The starting design was a 65-residue minibinder set against the flagellar assembly factor FliW from Nitrospirota, which it met with both a strand and a helix. All structures and outcomes described here were computed, with no measured affinities behind them.

Target sequence: MQLDTSRFGVLDIPEDSLLVFSSGLIGFSDYTKFVLLEGSAGLSYQWLQSVDDGNLAFVVVEPGLIKPNYEIRIQDDALREIAYQAGDTIGVLAIVTIPRGHPEKATVNLQGPLVLNVTKRKGKQIILNESYPLRYPLRSSQEEAVHNPAEPSPAAVHL

Starting design: MEIIIKYNWTDELFKRYILLMMLLYFEFGGGDYEVYKAFKKIFDSLNTKEELEEFFKLFLDYFSQ

Backbone model:
């Protein structure tokens, strides 16, 4: 399908690339259909582009890039909403806010991550408890990333 | 039922983090695309943590001027 976007012009969106957020996003509950668009360097950040409104897109990143020991628990009600079944692949993204002209002040929402069932192409924004930072600075996390040497591990699945 | 997602830092994630910061500065900070291409060319050639740390320091110094 074709989508006229304010940032990327007219895009051809494969229908099998759509992501469905049945409850929308916080503050955007009426926007349920999205597509992930890669940034110029692949997997460093992506755009979560609304299909319902070409003027609405969010910068998203894998939160582990920013906070090395980031850990979340995905409860049963969220897993049911994204139609999770054993064997499905789960991804996690977090929304980045970038003040205009001030990328050094960019923050990521670690309290409201996006949980994706990559296999079923369904997602949900979950809300974690108040101990998770809502506006975590991207820049200050550099020192934590450099000084926490650990090998990558696959996401743990607990059924 | 619950699923636990846990992340651990690696040198590969550090390289991806530097790329993210470069892209944010140039995409959202009004950077010159020719300057970005020059930084990206050097960045792509880097293989060690020490090279990446030195590169990132130089990159941040460039944008602090």
């Amino acid at each position: 399908m074709q989508l006229d976007t304010s940032r990327f012009g007219v895009l051809d969106i494969p229908e099998d690339s759509l992501l469905v957020f049945s409850s929308g996003l916080i503050g955007f509950s009426d926007y349920t259909k999205f597509v992930l668009l890669e940034g110029s360097a692949g997997l460093s950040y992506q755009w979560l582009q609304s299909v319902d409104d070409g003027n609405l897109a969010f910068v998203v990143v894998e939160p582990g890039l920013i906070k090395p020991n980031y850990e979340i628990r995905i409860q049963d009600d969220a897993l049911r909403e994204i139609a999770y079944q054993a064997g499905d692949t789960i991804g996690v993204l977090a929304i980045v806010t970038i003040p205009r002209g001030h990328p050094e002040k960019a923050t990521v929402n670690l309290q409201g991550p996006l949980v994706l069932n990559v296999t079923k192409r369904k997602g949900k924004q979950i809300i974690l408890n108040e101990s998770y930072p809502l506006r975590y600075p991207l820049r200050s996390s550099q020192e934590e990333a450099v000084h926490n040497p650990a090998e990558p591990s696959p996401a743990a699945v607990h059924l | 039922m619950e699923i636990i997602i846990k992340y651990n830092w690696t040198d590969e994630l550090f390289k991806r983090y530097i790329l993210l910061m470069m892209l944010l500065y140039f995409e959202f900070g009004g950077g010159d695309y020719e300057v970005y291409k020059a930084f990206k060319k050097i960045f792509d050639s880097l293989n060690t943590k020490e090279e990446l740390e030195e590169f990132f320091k130089l990159f941040l110094d460039y944008f602090s001027q």

The binder's N-terminal strand ran along the edge of a target strand, with I3, I5 and Y7 making backbone hydrogen bonds to the target's I74, I72 and Y70, respectively. Its first helix lay across a largely nonpolar surface, where L20 rested on the target's S44, Y45 and V61, Y17 on I66, and F28 on W47 and I98. Salt bridges joined the binder's E2 and R16 to the target's R73 and E62.

## Variant 1: I5R and L23H

With I5R in the strand and L23H in the first helix, predicted binding was about level with the starting design. R5 kept the backbone hydrogen bond to the target's I72 and traded packing on I74 and I90 for packing on I72 and a hydrogen bond to the I90 backbone. H23 retained the contacts with the target's A41 and Y45 and added a hydrogen bond to S44. The new polar contacts may only have repaid the cost of removing those groups from water. Neither substitution was kept.

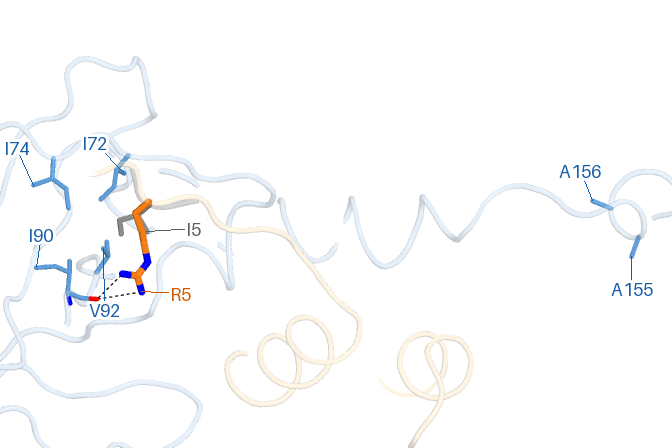
I5R is shown near the target's I72, I74, I90 and V92, with the old side chain in gray, the new one in orange and target residues in blue. Here and below, any dashes link polar atoms that lie close in one sampled model; a bond that most other predictions lack is treated as absent in the text.

## Variant 2: S64D

When the binder carried S64D, near the end of its third helix, the complex was predicted to form more readily. The serine had made no lasting contact, whereas the aspartate formed a salt bridge with the target's R139. The binder's Y25 also gained a hydrogen bond to that arginine, and M1 and Y17 gained packing on the target's Y84 and L138. A carboxylate complements arginine in both charge and hydrogen bonding, which probably explains the gain. This became the best design so far.

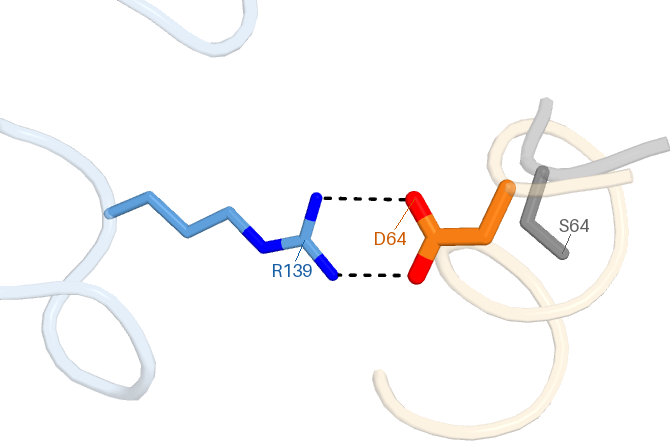
S64D is shown with the target's R139.

## Variant 3: L19N and L20E

The effect of L19N and L20E, neighbors in the first helix, was to reduce predicted binding relative to the best design so far. L19 had only grazed the target's S44, while L20 had been seated against S44, Y45 and V61. Neither new side chain could be placed reliably. A charge at the more engaged, largely nonpolar site seems the likelier cause, although the two changes were not separated. Both were discarded.

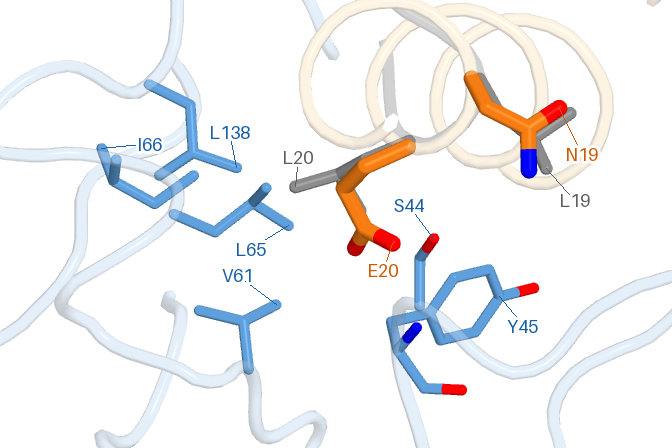
L20E and L19N are shown near the target's S44, Y45, V61 and L65.

## Variant 4: R16F and E27R

For modelled binding, R16F with E27R was detrimental. In the first helix, R16 had formed a salt bridge with the target's E62 and lain against L65, but phenylalanine only brushed S44 and L65. Farther along, E27 had hydrogen-bonded to the target's S40, whereas arginine made just glancing contact with Y45 and W47. Each substitution gave up a polar interaction for little packing, so either could account for the loss. The pair was not retained.

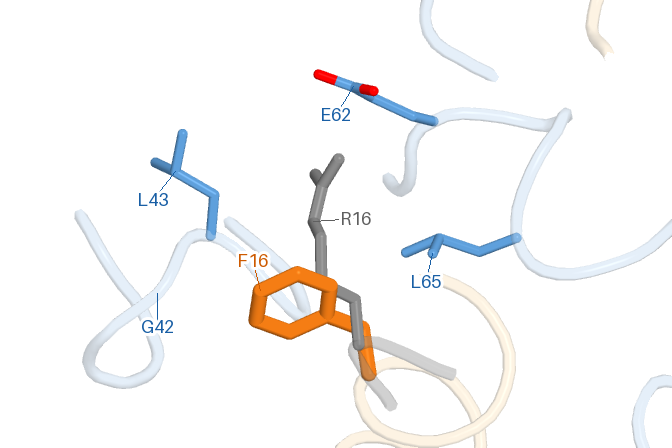
R16F is shown near the target's E62 and L65.

## Variant 5: Y17E and D64Y

Combining Y17E in the first helix with D64Y in the third gave a large predicted loss against the best design so far. Y17 had packed on the target's I66 and L138 and hydrogen-bonded to the L138 backbone, while the binder's D64 had paired with the target's R139. The model gave no dependable position for either replacement. Glutamate is a poor stand-in for a ring among nonpolar residues, and tyrosine cannot form the salt bridge, so both may have contributed. The variant was dropped.

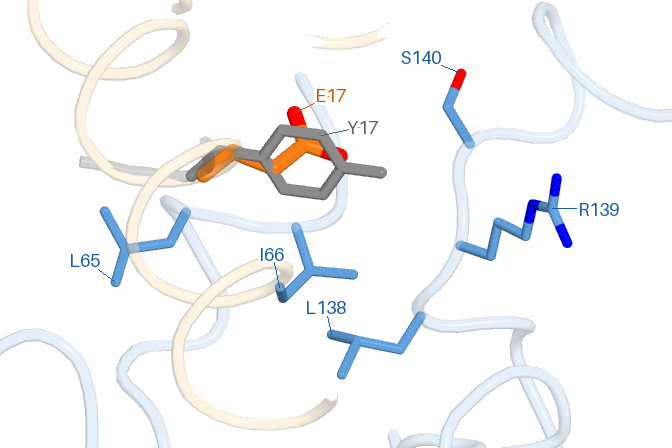
Y17E is shown near the target's I66, L138 and R139.

## Variant 6: R16H and F28I

With R16H and F28I in the first helix, the complex was expected to form less readily. R16 had engaged the target's E62 and L65, and F28 had covered W47 and I98; the placement of both new residues was uncertain. Histidine is shorter than arginine and mostly uncharged, while isoleucine lacks a broad aromatic face. Both variants that removed R16 fared worse, consistent with a useful salt bridge, but each carried a second change. Neither substitution went forward.

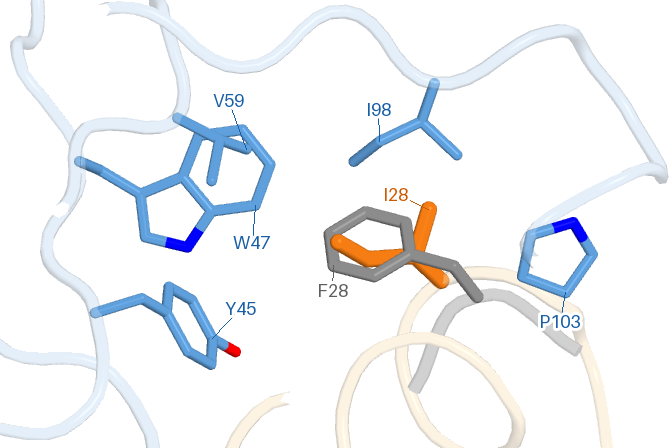
F28I is shown near the target's Y45, W47, V59 and I98.

## Variant 7: I5V and L60D

Together, I5V in the strand and L60D in the third helix lowered predicted binding. Valine preserved the backbone hydrogen bond to the target's I72 and the contact with V92, but no longer packed on I72. D60 exchanged leucine's packing on the target's R139 for a salt bridge, and the binder's L24 shifted from the target's Y45 to I98. A second carboxylate may have added little when the binder's D64 already paired with R139, though the smaller valine could equally explain the loss. Both were set aside.

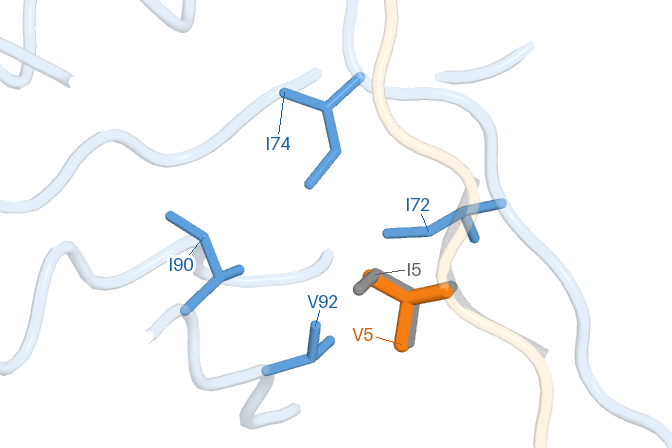
I5V is shown near the target's I72, I74, I90 and V92.

## Variant 8: L19F

On its own, L19F was neutral for predicted binding. Leucine had skimmed the target's S44, and phenylalanine skimmed A41 and S44. This first-helix position apparently lay at the rim of the interface, where a larger ring found little to cover. Leucine stayed.

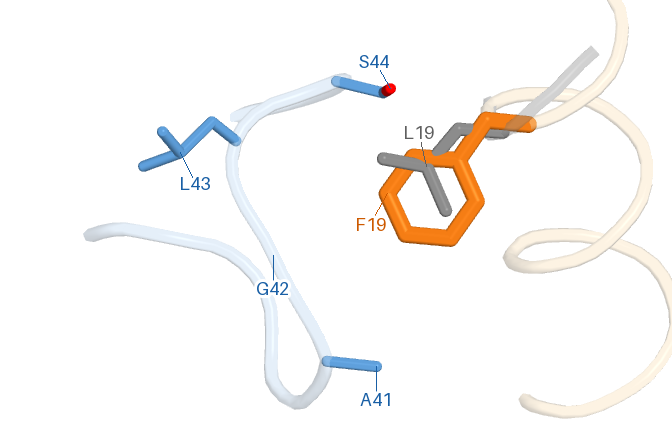
L19F is shown near the target's A41 and S44.

## Variant 9: I5R and Y25L

For I5R paired with Y25L, the computed result was a loss against the best design so far. R5 again hydrogen-bonded to the backbones of the target's I72 and I90, but lost the packing on V92. In the first helix, L25 still rested on the target's P103 and E104 but had no hydroxyl to bond with R139. Since I5R had been tolerated in the first variant, the missing hydroxyl is a plausible cause, though that comparison involved a different background and partner substitution. Neither was kept.

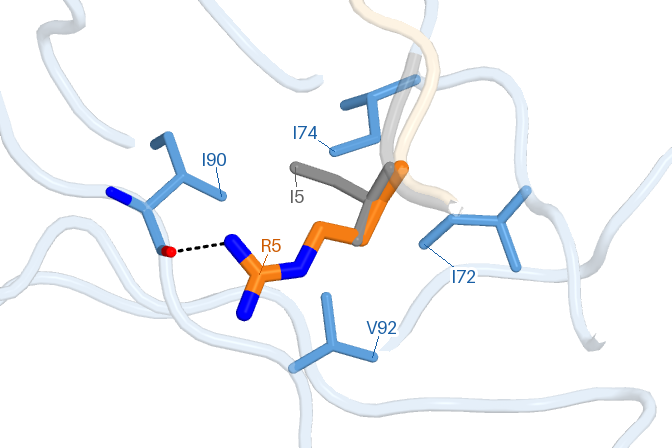
I5R is shown among the target's I72, I74, I90 and V92.

## Variant 10: E27M

With E27M alone, the complex was predicted to form less readily. Methionine gave up glutamate's hydrogen bond to the target's S40 and packed on Y45, while the binder's L24 lost its own contact with Y45. The new packing thus seemed merely to replace existing packing, leaving the polar bond uncompensated. Glutamate was retained.

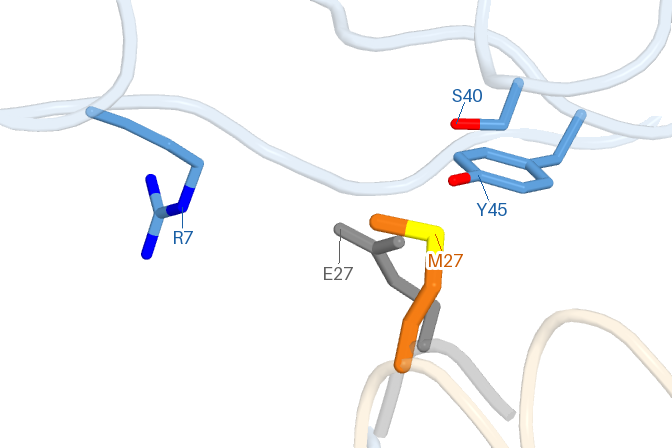
E27M is shown near the target's R7, S40 and Y45.

## Variant 11: L23A and F63Y

The effect of L23A in the first helix and F63Y in the third was improved predicted binding. Alanine kept the contact with the target's Y45 and released A41, which was now met by Y36 of the binder's second helix. The binder's F28 also reached the target's V59. Position 63 had no persistent target contact as either residue. The smaller side chain may have let the helices settle closer, but an indirect effect of F63Y cannot be excluded. Both entered the best design so far.

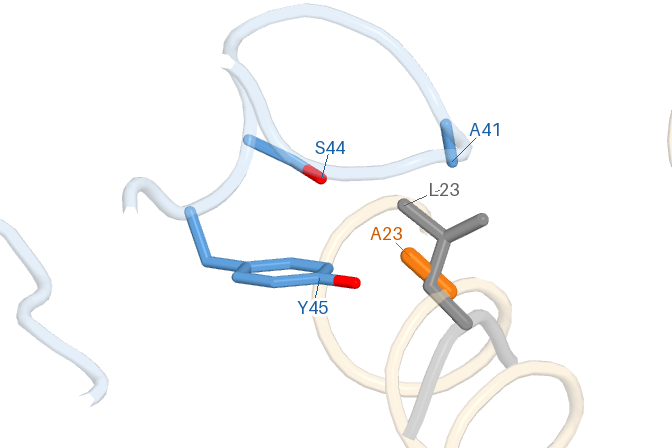
L23A is shown near the target's A41, S44 and Y45.

## Variant 12: L13V and L60Y

For modelled binding, L13V in the first helix with L60Y in the third was beneficial. V13 packed on the target's L65 and Y60 on its R139, just as the leucines had. An aromatic ring can lie favorably against arginine, but the unchanged partners neither explain the gain nor show which substitution supplied it. Both were carried into the best design so far.

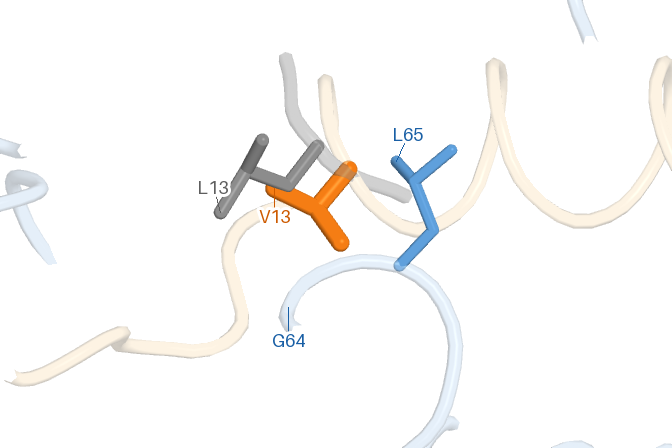
L13V is shown near the target's G64 and L65.

## Variant 13: Y7F and I42R

Introducing Y7F in the strand and I42R in the second helix left predicted binding about equal to the best design so far. F7 kept tyrosine's backbone hydrogen bonds to the target's N69 and Y70 and its packing on G64 and Y70, adding P63 and V92. Position 42 made no sustained target contact before or after. The extra packing brought no evident advantage, and neither change was adopted.

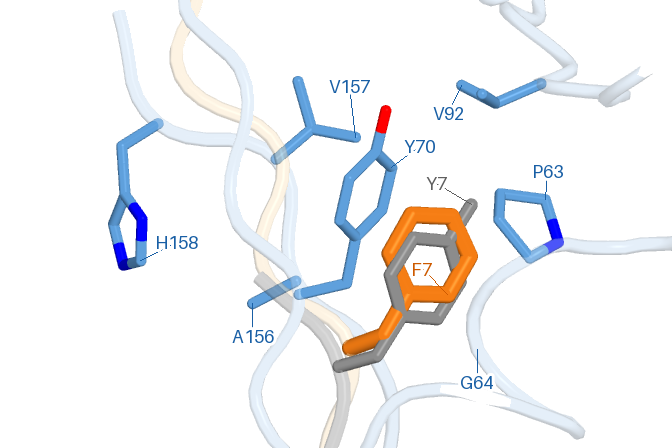
Y7F is shown near the target's P63, G64, Y70 and V92.

## Variant 14: Y7F

With Y7F alone, the complex was expected to form about as readily. The ring again added the target's P63 and V92 to its contacts, with the strand pairing intact. This suggested that the hydroxyl was dispensable, and that I42R had not been masking a gain. Tyrosine remained.

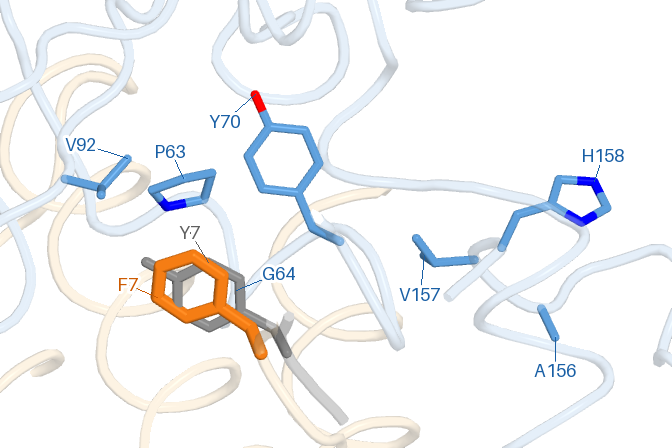
Y7F is shown with the target's P63, G64, Y70 and V92.

## Variant 15: E53F

The substitution E53F, in the third helix, reduced predicted binding. Glutamate had had no regular partner on the target, and phenylalanine packed on the target's V146. That added contact does not explain the loss; one possibility is that a largely exposed position suited a charged residue better than a nonpolar ring. The substitution was dropped.

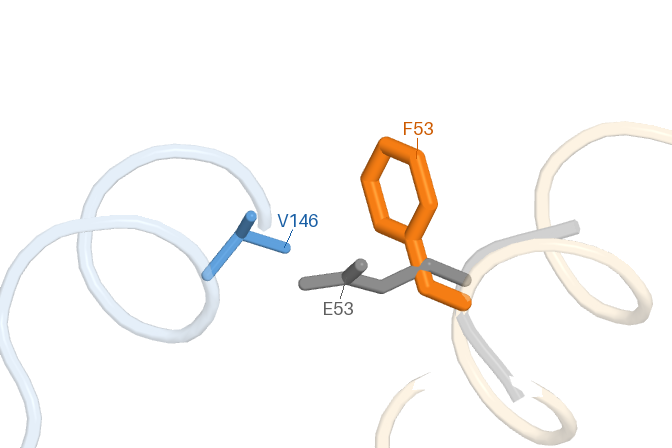
E53F is shown with the target's V146.

## Variant 16: Y7F and L19F

For predicted binding, Y7F with L19F was neutral. F7 again extended its packing to the target's P63 and V92, and F19 rested on the target's S44, which leucine had only grazed. Substitutions that had made little difference separately made little together, and neither was kept.

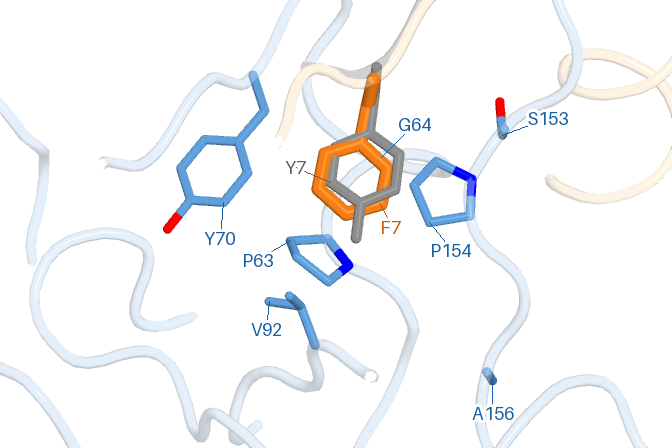
Y7F is shown near the target's P63, G64, Y70 and V92.

The best design overall was variant 12, carrying L13V, L23A, L60Y, F63Y and S64D. Its interface was modelled with confidence, and its predicted binding was far better than that of the starting design.

Final design: MEIIIKYNWTDEVFKRYILLMMALYFEFGGGDYEVYKAFKKIFDSLNTKEELEEFFKLFYDYYDQ

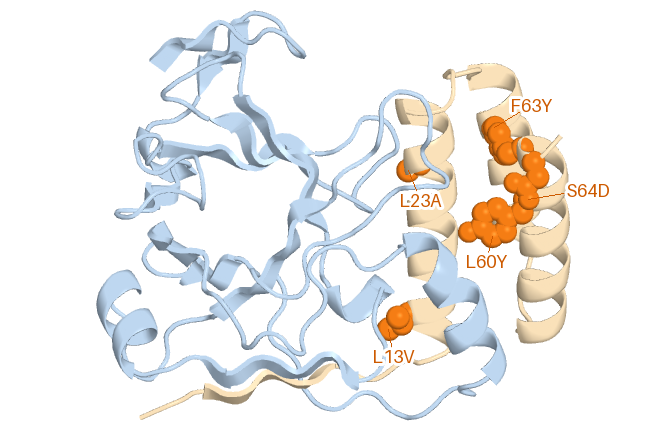
The whole final complex is shown with the target in pale blue, the binder in pale orange and the side chains that differ from the start as orange spheres.

Against FliW, the predictions favored an N-terminal strand paired with the target's N69 to I74, with isoleucines at binder positions 3 and 5 and either tyrosine or phenylalanine at 7. In the first helix, the favored designs kept nonpolar or aromatic residues at 17, 20 and 28, facing the target's I66, V61 and W47, along with R16 opposite the target's E62 and E27 beside its S40. Around the target's R139, they carried aspartate at binder position 64 and tyrosines at 25 and 60. Smaller side chains at 13 and 23 accompanied gains, though only S64D improved the prediction on its own.

The predictions argued against methionine at 27 and phenylalanine at 53 and, less directly because the changes came in pairs, against acidic residues at 17, 20 or 60 and the removal of R16, Y25 or F28. Extra bulk at 19 offered no predicted benefit, and a new contact alone was an unreliable sign of a better design.